Redesigning an antibody Fv against a blue copper protein, one round at a time

The target is a blue (type 1) copper domain-containing protein from Alphaproteobacteria: MLLVAAAELAGAAATHRIVQKGRAFGVGEIAINRGDTLLFTNEDEFLHQIYVASGGMTFDSNEQPPGQTIDVHFPSSGAFTVRCHIHPKMLLTVHVQ

The starting binder is an antibody Fv, made of a VH and a VL chain: VH: EVQLQQSGAELVRPGALVKLSCKASGFTSTNDSVHWVKQRPEQGLELIGWIYLGNGNTIYDPKFQDKASITADTSSNTAYLQLSSLTSEDTAVYYCARRVTPKTTYWGQGTTLTVSS VL: DIKMTQSPSSMSASLGESVTITCKASRDIEEALSWYQQKPWKSPKTLIYYTDKLTDGVPSRFSGSGSGQDYSLTISSLESDDTATYYCLQRLFLPLTFGSGTKLELK

Co-folded model of the target and the binder:
């Protein structure tokens, strides 16, 4: 009997906050579940522009003014890399279970 | 190869509204943006704002926020700059610039707007 | 707003010489600086992005450098076709702001 999968589907998707400050995501990596959302908030006083071009995913936030929040959804399990077009040292690895 | 054709010169009265166009021929990508630049001889270049063609998001210089409206029609490959409540301060040449990537950008020929009182 | 101060405002130079145009930002702009060329009666052309990277079709005699608040454009082996006004633009802080321009004339 495979009733365990049905019980796990009753759980709510989570939102994980990532704060962009000091030209950094604050952490180098994060683990999330399928269906979870990353919420990026620009707390620097200058533009950011986050993007993903890995794991079969293409995403670009456009220029992100100070205070703007961007929701990011990942299409599948695997590893994805979030970067910034403006600040090439910024990197966050996202592990989707 | 992308080429940008801007609409013809405009002569309008104060208080009027005008809509300038910038039509691209050639390839379109989801990351392209179209920038609008105002040039008065005594003021140099001013960036009005831009639009991302993939999602329609716009960014404006605050001093143009109540003056300008930037839109695009992807089916016709055309970006628009609408200017409202025109005054003599709006007399200028207006350029569009299309950024395919930071490395690959194209400029239109400019549109002269004259606001006569 | 970030003030971009260009120097000189105008200059003359001879064919084959090298010239350097400078652009100073009122704050650290983290190399987010572009250079534009506008020939008389023509639309602008983007020369350089991110301080020192050439856009497509720009000859290597154009070069950019700088960091922090201080940036420069160098044009070597000047040709008569280089007669133009050159502008810098900072692309880090909103609103994006141009320098006032440097008019270069060839003798």
């Amino acid at each position: 009997m495979l009733l365990v999968a049905a019980a796990e589907l009753a759980g709510a998707a989570a939102t994980h906050r990532i704060v962009q400050k000091g030209r950094a995501f604050g952490v180098g990596e994060i683990a999330i579940n399928r269906g979870d959302t990353l919420l990026f908030t620009n707390e620097d006083e200058f533009l950011h522009q986050i993007y993903v071009a890995s794991g079969g995913m293409t995403f670009d936030s456009n220029e992100q003014p100070p205070g703007q929040t961007i929701d990011v959804h990942f299409p599948s399990s695997g590893a994805f890399t979030v970067r910034c077009h403006i600040h090439p040292k910024m990197l966050l690895t996202v592990h989707v279970q | 190869e992308v080429q940008l054709q801007q609409s013809g010169a405009e002569l309008v009265r104060p208080g009027a509204l005008v809509k300038l166009s910038c039509k691209a021929s050639g390839f379109t990508s989801t990351n392209d943006s179209v920038h609008w630049v105002k040039q008065r001889p005594e003021q140099g270049l001013e960036l009005i704002g831009w639009i991302y063609l993939g999602n329609g998001n716009t960014i404006y210089d605050p001093k143009f926020q109540d003056k300008a409206s930037i839109t695009a029609d992807t089916s016709s490959n055309t970006a628009y700059l609408q200017l409202s409540s025109l005054t003599s301060e709006d007399t200028a040449v207006y350029y569009c610039a299309r950024r395919v990537t930071p490395k690959t950008t194209y400029w239109g020929q400019g549109t002269t707007l004259t606001v006569s009182s | 707003d970030i003030k971009m101060t260009q120097s000189p405002s105008s200059m003359s130079a001879s064919l084959g010489e090298s010239v350097t145009i400078t652009c100073k930002a009122s704050r650290d702009i983290e190399e987010a600086l572009s250079w534009y060329q506008q020939k008389p009666w023509k639309s602008p052309k983007t020369l350089i992005y991110y301080t020192d990277k050439l856009t497509d079709g720009v000859p290597s005699r154009f070069s950019g450098s700088g960091s922090g608040q201080d940036y420069s454009l160098t044009i070597s082996s000047l040709e008569s076709d280089d007669t133009a006004t050159y502008y810098c633009l900072q692309r880090l802080f909103l609103p994006l702001t141009f320098g006032s321009g440097t008019k270069l004339e060839l003798k």

The structures here are computer models, and every verdict on binding is a prediction drawn from how the modelled interface rates, not a measurement.

The first round made one mutation in CDR-H2, VH Trp50 to Arg (residues are numbered straight along each chain). It was predicted to be helpful, and it was carried forward. Trp50 had lain against the target's Glu63. Arg50 formed a salt bridge with Glu63 and a hydrogen bond to its backbone, so the likely gain is a positive charge meeting a negative one.

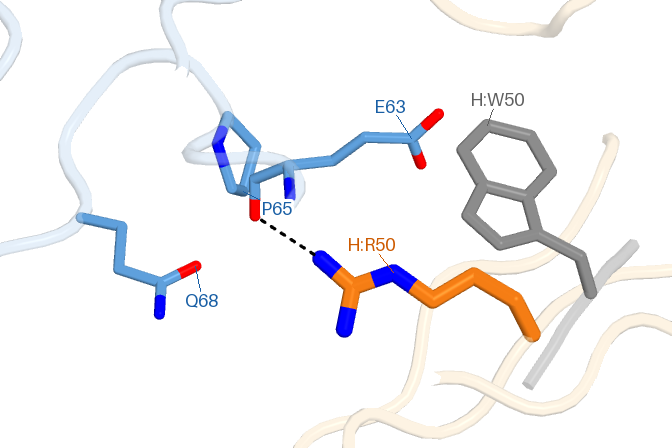
VH Trp50 to Arg, with the old side chain in gray, the new one in orange and the target's Glu63, Pro65 and Gln68 in blue. Throughout, dashed lines are the polar contacts of just the one model drawn; the text counts only contacts that most of the models share.

The second round paired VH Asn31 to Ser, in CDR-H1, with VL Leu92 to Trp, in CDR-L3. Together they were predicted to be strongly harmful, so the incumbent stayed. Asn31 had made a backbone hydrogen bond to the target's Asn62. Leu92 had packed against Phe46 and paired backbone to backbone with Leu47. Neither replacement settled into a clear position in the model. Tryptophan may simply be too large for leucine's place, but the pair can't be separated.

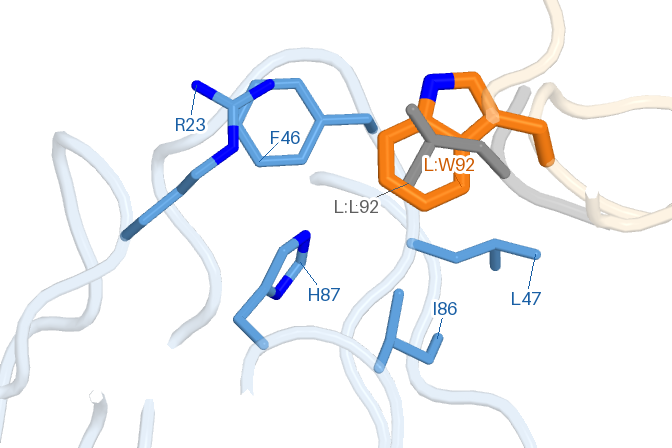
VL Leu92 to Trp, near the target's Arg23, Phe46, Leu47, Ile86 and His87.

Next came two neighbors in CDR-H3, VH Thr101 to Asn and VH Pro102 to Ile. The pair was predicted to be very helpful and became the new incumbent. Thr101 had no steady contact, while Asn101 packed against the target's Asp60. Pro102 had touched His85; Ile102 reached both His85 and Gln49, and its backbone hydrogen-bonded to Asp60. VH Arg99 also gained contacts with Asn62 and Glu63. The broader contact probably helped, though this round doesn't say which mutation mattered more.

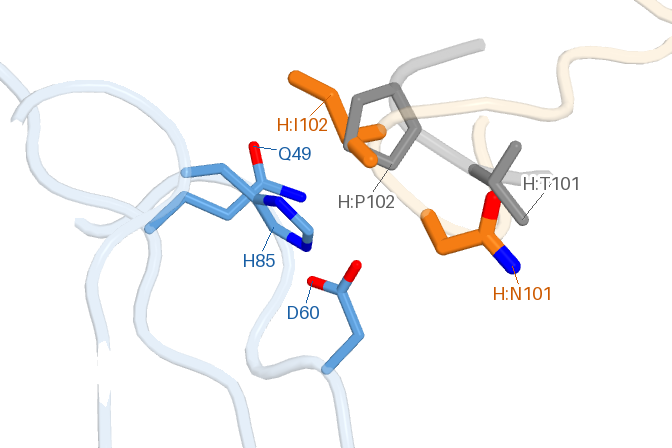
VH Thr101 to Asn and Pro102 to Ile, beside the target's Gln49, Asp60 and His85.

The fourth round changed VH Ile102 to Tyr and, in CDR-L1, VL Ala32 to Glu. This combination was predicted to be strongly harmful and was dropped. Ile102 had the contacts just described, and Ala32 only grazed the target's Ile86. The model placed neither new side chain with confidence. Tyrosine is much bulkier than isoleucine, and glutamate brings a charge to a spot beside a greasy residue; either could be at fault.

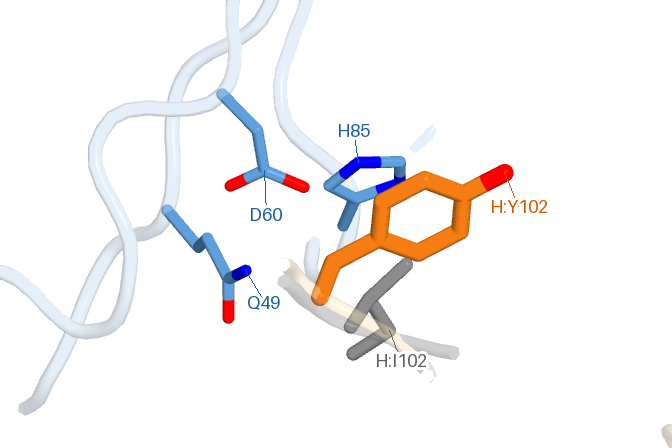
VH Ile102 to Tyr, laid onto the earlier design's pose, with the target's Gln49, Asp60 and His85.

VH His35 to Arg, in CDR-H1, was tested alone. The prediction was strongly harmful, and the incumbent held. His35 had made only slight contact with the target's Glu63. Arginine might have been expected to pair with that acid, but it found no reliable position. Its greater size is one possible reason.

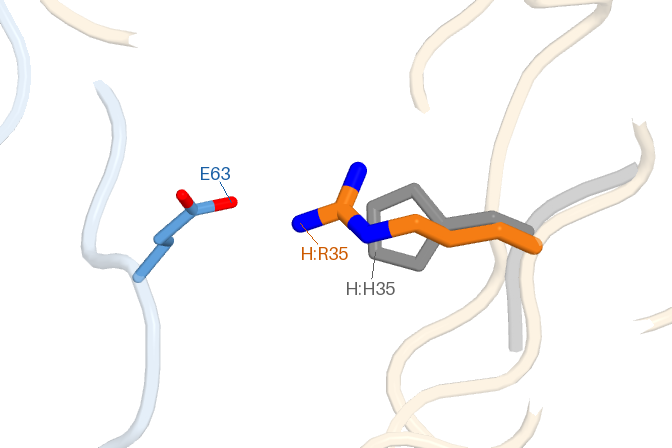
VH His35 to Arg, laid onto the earlier design's pose, with the target's Glu63.

The sixth round returned to CDR-H2 with VH Arg50 to Trp, undoing the first mutation. It was predicted to be helpful, and Trp50 was carried forward. Since the CDR-H3 changes, Arg50 had been resting on the target's Pro65 instead of pairing with Glu63. Trp50 packed on Glu63, while VH Ser33 and His35 now hydrogen-bonded to that same residue. Perhaps arginine had little left to offer once its charge pairing was gone.

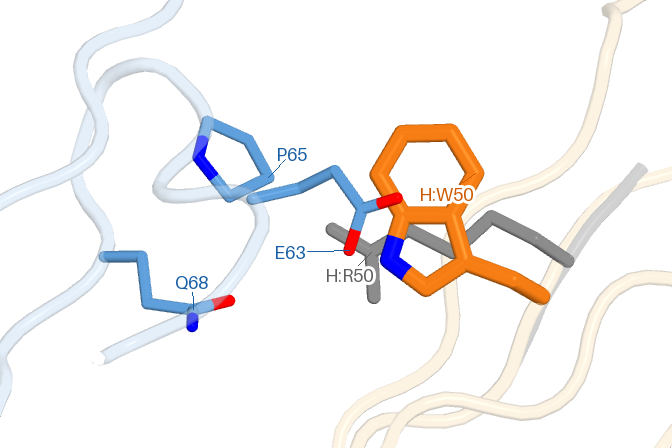
VH Arg50 to Trp, with the target's Glu63, Pro65 and Gln68.

Then VH Ile59 to Val, in CDR-H2, was combined with VL Arg91 to Asn, in CDR-L3. The two were predicted to be strongly harmful and were not kept. Ile59 had packed against the target's Pro65, and Arg91 had held a salt bridge with Glu63. Neither new residue had a dependable placement. Asparagine has no charge to offer Glu63, which is a plausible cause, but the valine may share the blame.

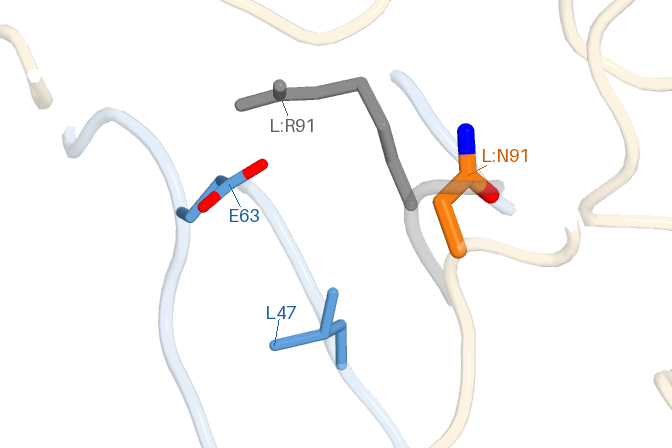
VL Arg91 to Asn, with the target's Leu47 and Glu63.

Two more CDR-L3 mutations followed, VL Leu94 to Ile and VL Leu96 to Val. Again the prediction was strongly harmful, and the incumbent was unchanged. Leu94 had packed on the target's Leu47; Ile94 did too, and added Pro65. Residue 96 made only light contact with Leu47 before and after. The contacts don't explain this loss.

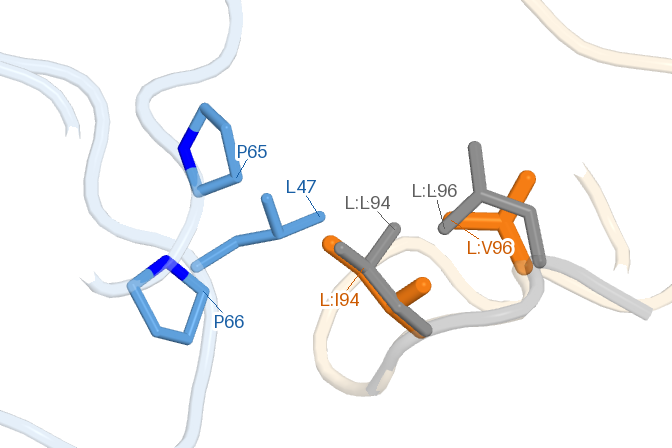
VL Leu94 to Ile and Leu96 to Val, with the target's Leu47, Pro65 and Pro66.

VH Ile102 to Thr put a smaller, polar side chain in CDR-H3. By itself it was predicted to be strongly harmful, so isoleucine remained. Thr102 hydrogen-bonded to the target's Gln49, Asp60 and His85, yet the hydrogen bonds from VH Ser33 and His35 to Glu63 vanished. The likely lesson is that extra polar contacts did not make up for lost greasy surface.

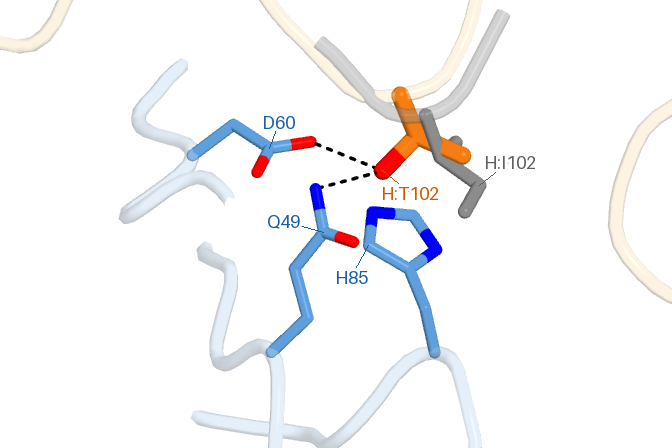
VH Ile102 to Thr, with the target's Gln49, Asp60 and His85.

The tenth round joined VH Arg99 to Thr, in CDR-H3, with VL Leu92 to Thr. The result was predicted to be strongly harmful and went no further. Arg99 had formed a salt bridge with the target's Glu63 and hydrogen bonds to Gln49 and Asn62, while Leu92 had packed on Phe46. Neither threonine was confidently placed. Threonine can't replace arginine's charge or match leucine's greasy bulk, so both changes are suspects.

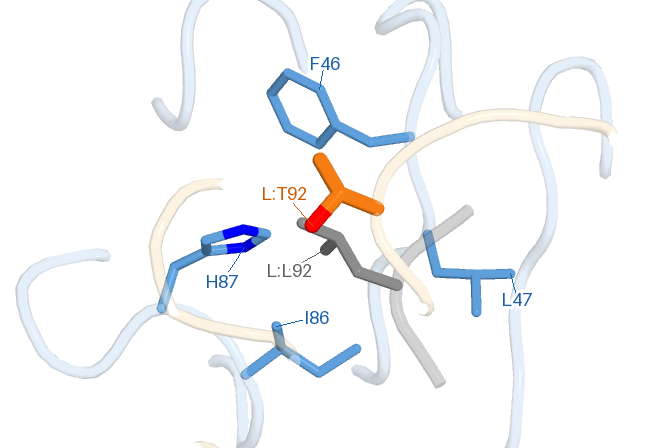
VL Leu92 to Thr, with the target's Phe46, Leu47, Ile86 and His87.

VH Ile102 to Pro restored the starting residue at that position, leaving Asn101 in place. It was predicted to be strongly harmful, and Ile102 was retained. Pro102 still packed on the target's Gln49 and His85, but the backbone hydrogen bond to Asp60 was gone, as was His35's bond to Glu63. Losing those bonds probably hurt. This single swap also suggests that isoleucine itself matters here.

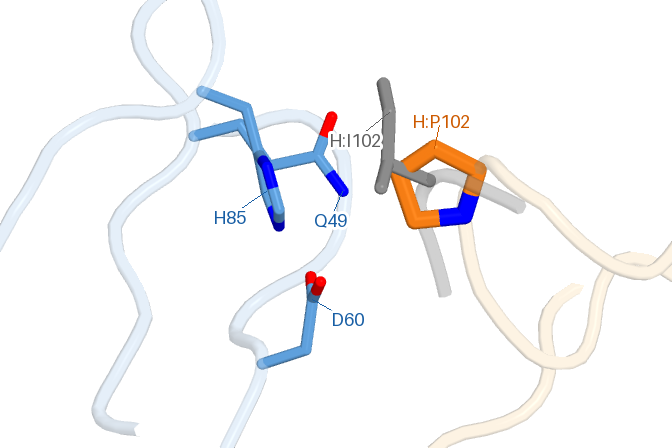
VH Ile102 to Pro, with the target's Gln49, Asp60 and His85.

VL Leu92 to Phe was also tried alone. It was predicted to be harmful, though less severely than many earlier changes, and the incumbent stood. Phe92 kept the packing on the target's Phe46 and the backbone pairing with Leu47, and added Ile86. Meanwhile VH Ser33 lost its hydrogen bond to Glu63, and Arg99 lost its bond to Gln49. The larger ring may have cost more across the interface than it gained locally.

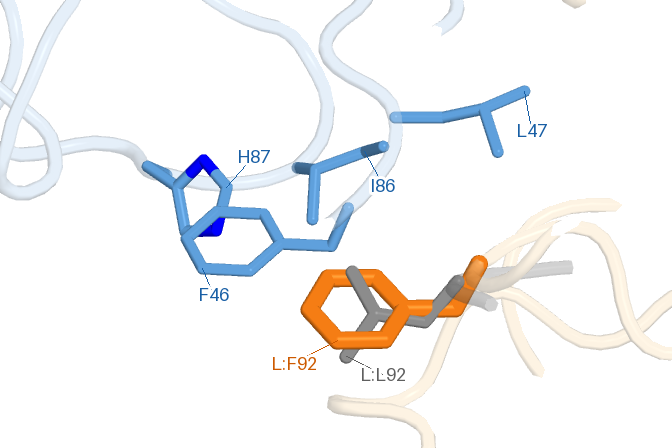
VL Leu92 to Phe, with the target's Phe46, Leu47, Ile86 and His87.

Next, VH Asn101 to Lys was paired with VL Leu92 to Ile. Both were set aside after a strongly harmful prediction. Asn101 had packed on the target's Asp60, whereas Lys101 only brushed Asp60 and Asn62, despite a charge opposite to aspartate's. Ile92 kept leucine's contacts and added Ile86. The weaker contact at 101 may have contributed, but the two effects remain tangled.

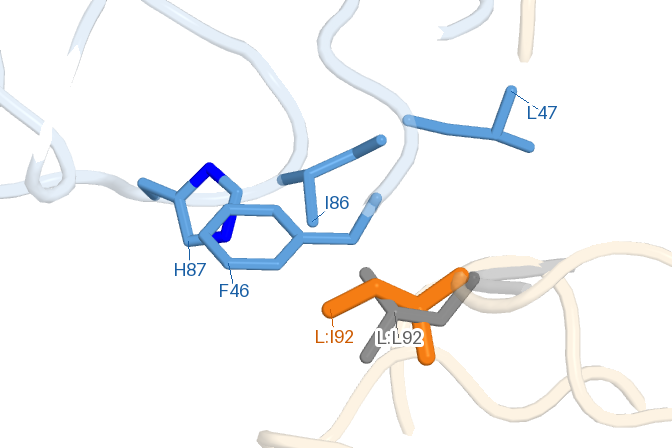
VL Leu92 to Ile, with the target's Phe46, Leu47, Ile86 and His87.

VH Ile102 to Gln tested a longer polar side chain. It was predicted to be strongly harmful and was not adopted. Isoleucine's contacts with the target's Gln49, His85 and Asp60 gave way to an uncertain placement. Glutamine's polarity is the probable problem.

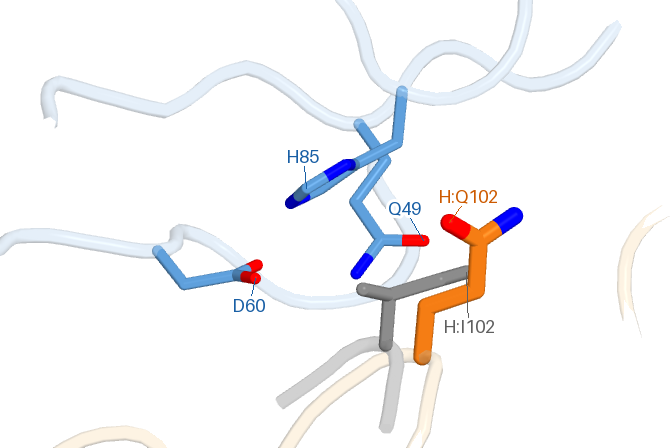
VH Ile102 to Gln, with the target's Gln49, Asp60 and His85.

VH Ile102 to Val was then combined with VL Arg91 to Lys. The pair was predicted to be harmless, with no real change, so the incumbent kept its place. Val102 repeated isoleucine's contacts, including the backbone hydrogen bond to the target's Asp60. Lys91 preserved the salt bridge with Glu63. Both swaps kept the character of the original side chain, greasy in one case and positive in the other.

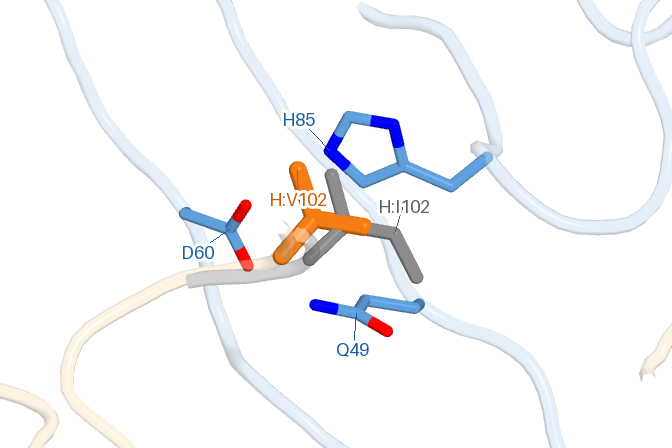
VH Ile102 to Val, with the target's Gln49, Asp60 and His85.

The next round changed VH Tyr52 to Asn, in CDR-H2, and VL Glu30 to Asp, in CDR-L1. Together they were predicted to be helpful, and both were carried forward. Tyr52 had hydrogen-bonded to the backbone of the target's Ser61; Asn52 touched Ser61 and Asn62 only lightly. Asp30 kept glutamate's negative charge, its salt bridge with Arg23 and its hydrogen bond to His87, and also packed on His87. Several CDR-H3 contacts disappeared, so the contacts explain the gain only in part, and neither mutation can claim it.

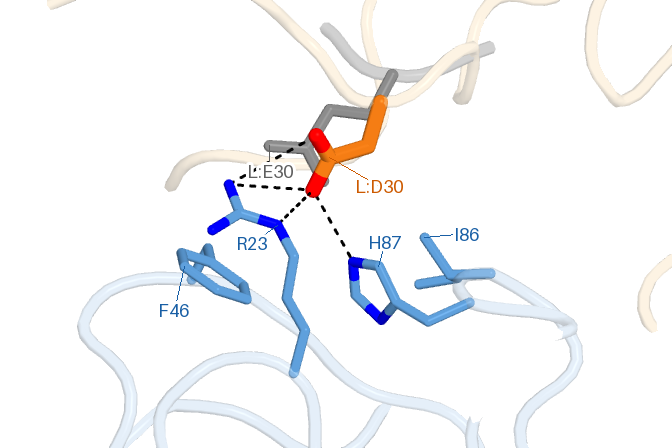
VL Glu30 to Asp, with the target's Arg23, Phe46, Ile86 and His87.

The last round paired VL Tyr50 to Lys, in CDR-L2, with VL Phe93 to Trp, in CDR-L3. It was predicted to be harmless, and the incumbent was left as it was. Lys50 kept the hydrogen bond to the backbone of the target's Ile86 but lost the packing on Pro88. Trp93 stayed on Phe46 and added Glu45. One small loss and one small gain may have balanced out.

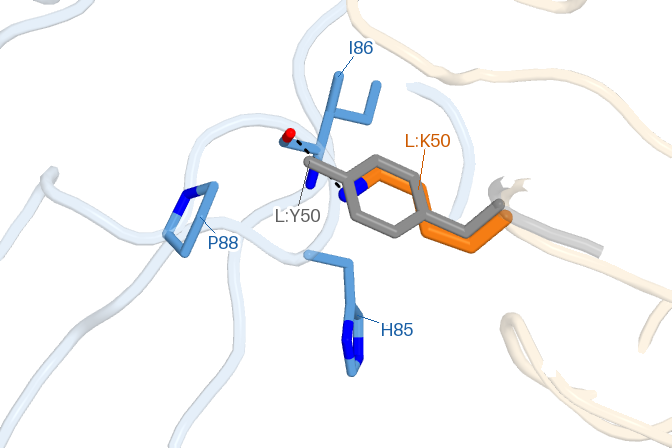
VL Tyr50 to Lys, with the target's His85, Ile86 and Pro88.

The best design overall is therefore the one from the round before last. It differs from the start by Tyr52 to Asn, Thr101 to Asn and Pro102 to Ile in VH, and Glu30 to Asp in VL, and it is predicted to bind far better: VH: EVQLQQSGAELVRPGALVKLSCKASGFTSTNDSVHWVKQRPEQGLELIGWINLGNGNTIYDPKFQDKASITADTSSNTAYLQLSSLTSEDTAVYYCARRVNIKTTYWGQGTTLTVSS VL: DIKMTQSPSSMSASLGESVTITCKASRDIDEALSWYQQKPWKSPKTLIYYTDKLTDGVPSRFSGSGSGQDYSLTISSLESDDTATYYCLQRLFLPLTFGSGTKLELK

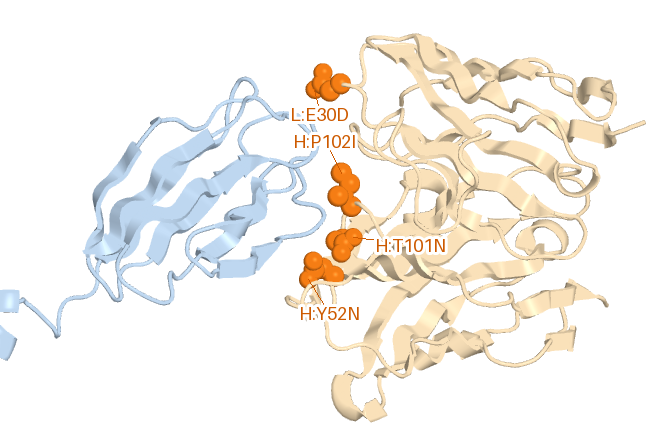
The whole final complex, with the target in pale blue, the binder in pale orange and the side chains that differ from the start as orange spheres.

What does this target want from a binder? The predictions favor a compact, greasy side chain at VH 102, beside Gln49, Asp60 and His85. Isoleucine served best and valine looked equivalent in its pairing, while threonine, glutamine and proline each failed alone. Tyrosine failed too, but in company.

Glu63 is the charged center. The predictions favor a positive residue at VL 91, where arginine and lysine both held the salt bridge, and they support keeping VH Arg99. More positive charge is not always better, since arginine at VH 35 failed. At VH 50, arginine helped in the first setting and tryptophan in a later one, so that choice depends on its neighbors.

On the VL side, leucine is the safest choice at 92, against Phe46. Phenylalanine was worse alone, and tryptophan, threonine and isoleucine all sat in failed pairs. Leucines at 94 and 96 are also best left alone, at least together. An acid at VL 30 suits Arg23, with aspartate present in the best design. VL 50 and 93 appear more tolerant. Above all, the predictions advise against polar replacements at VH 102, and against giving up the positive charges that face Glu63.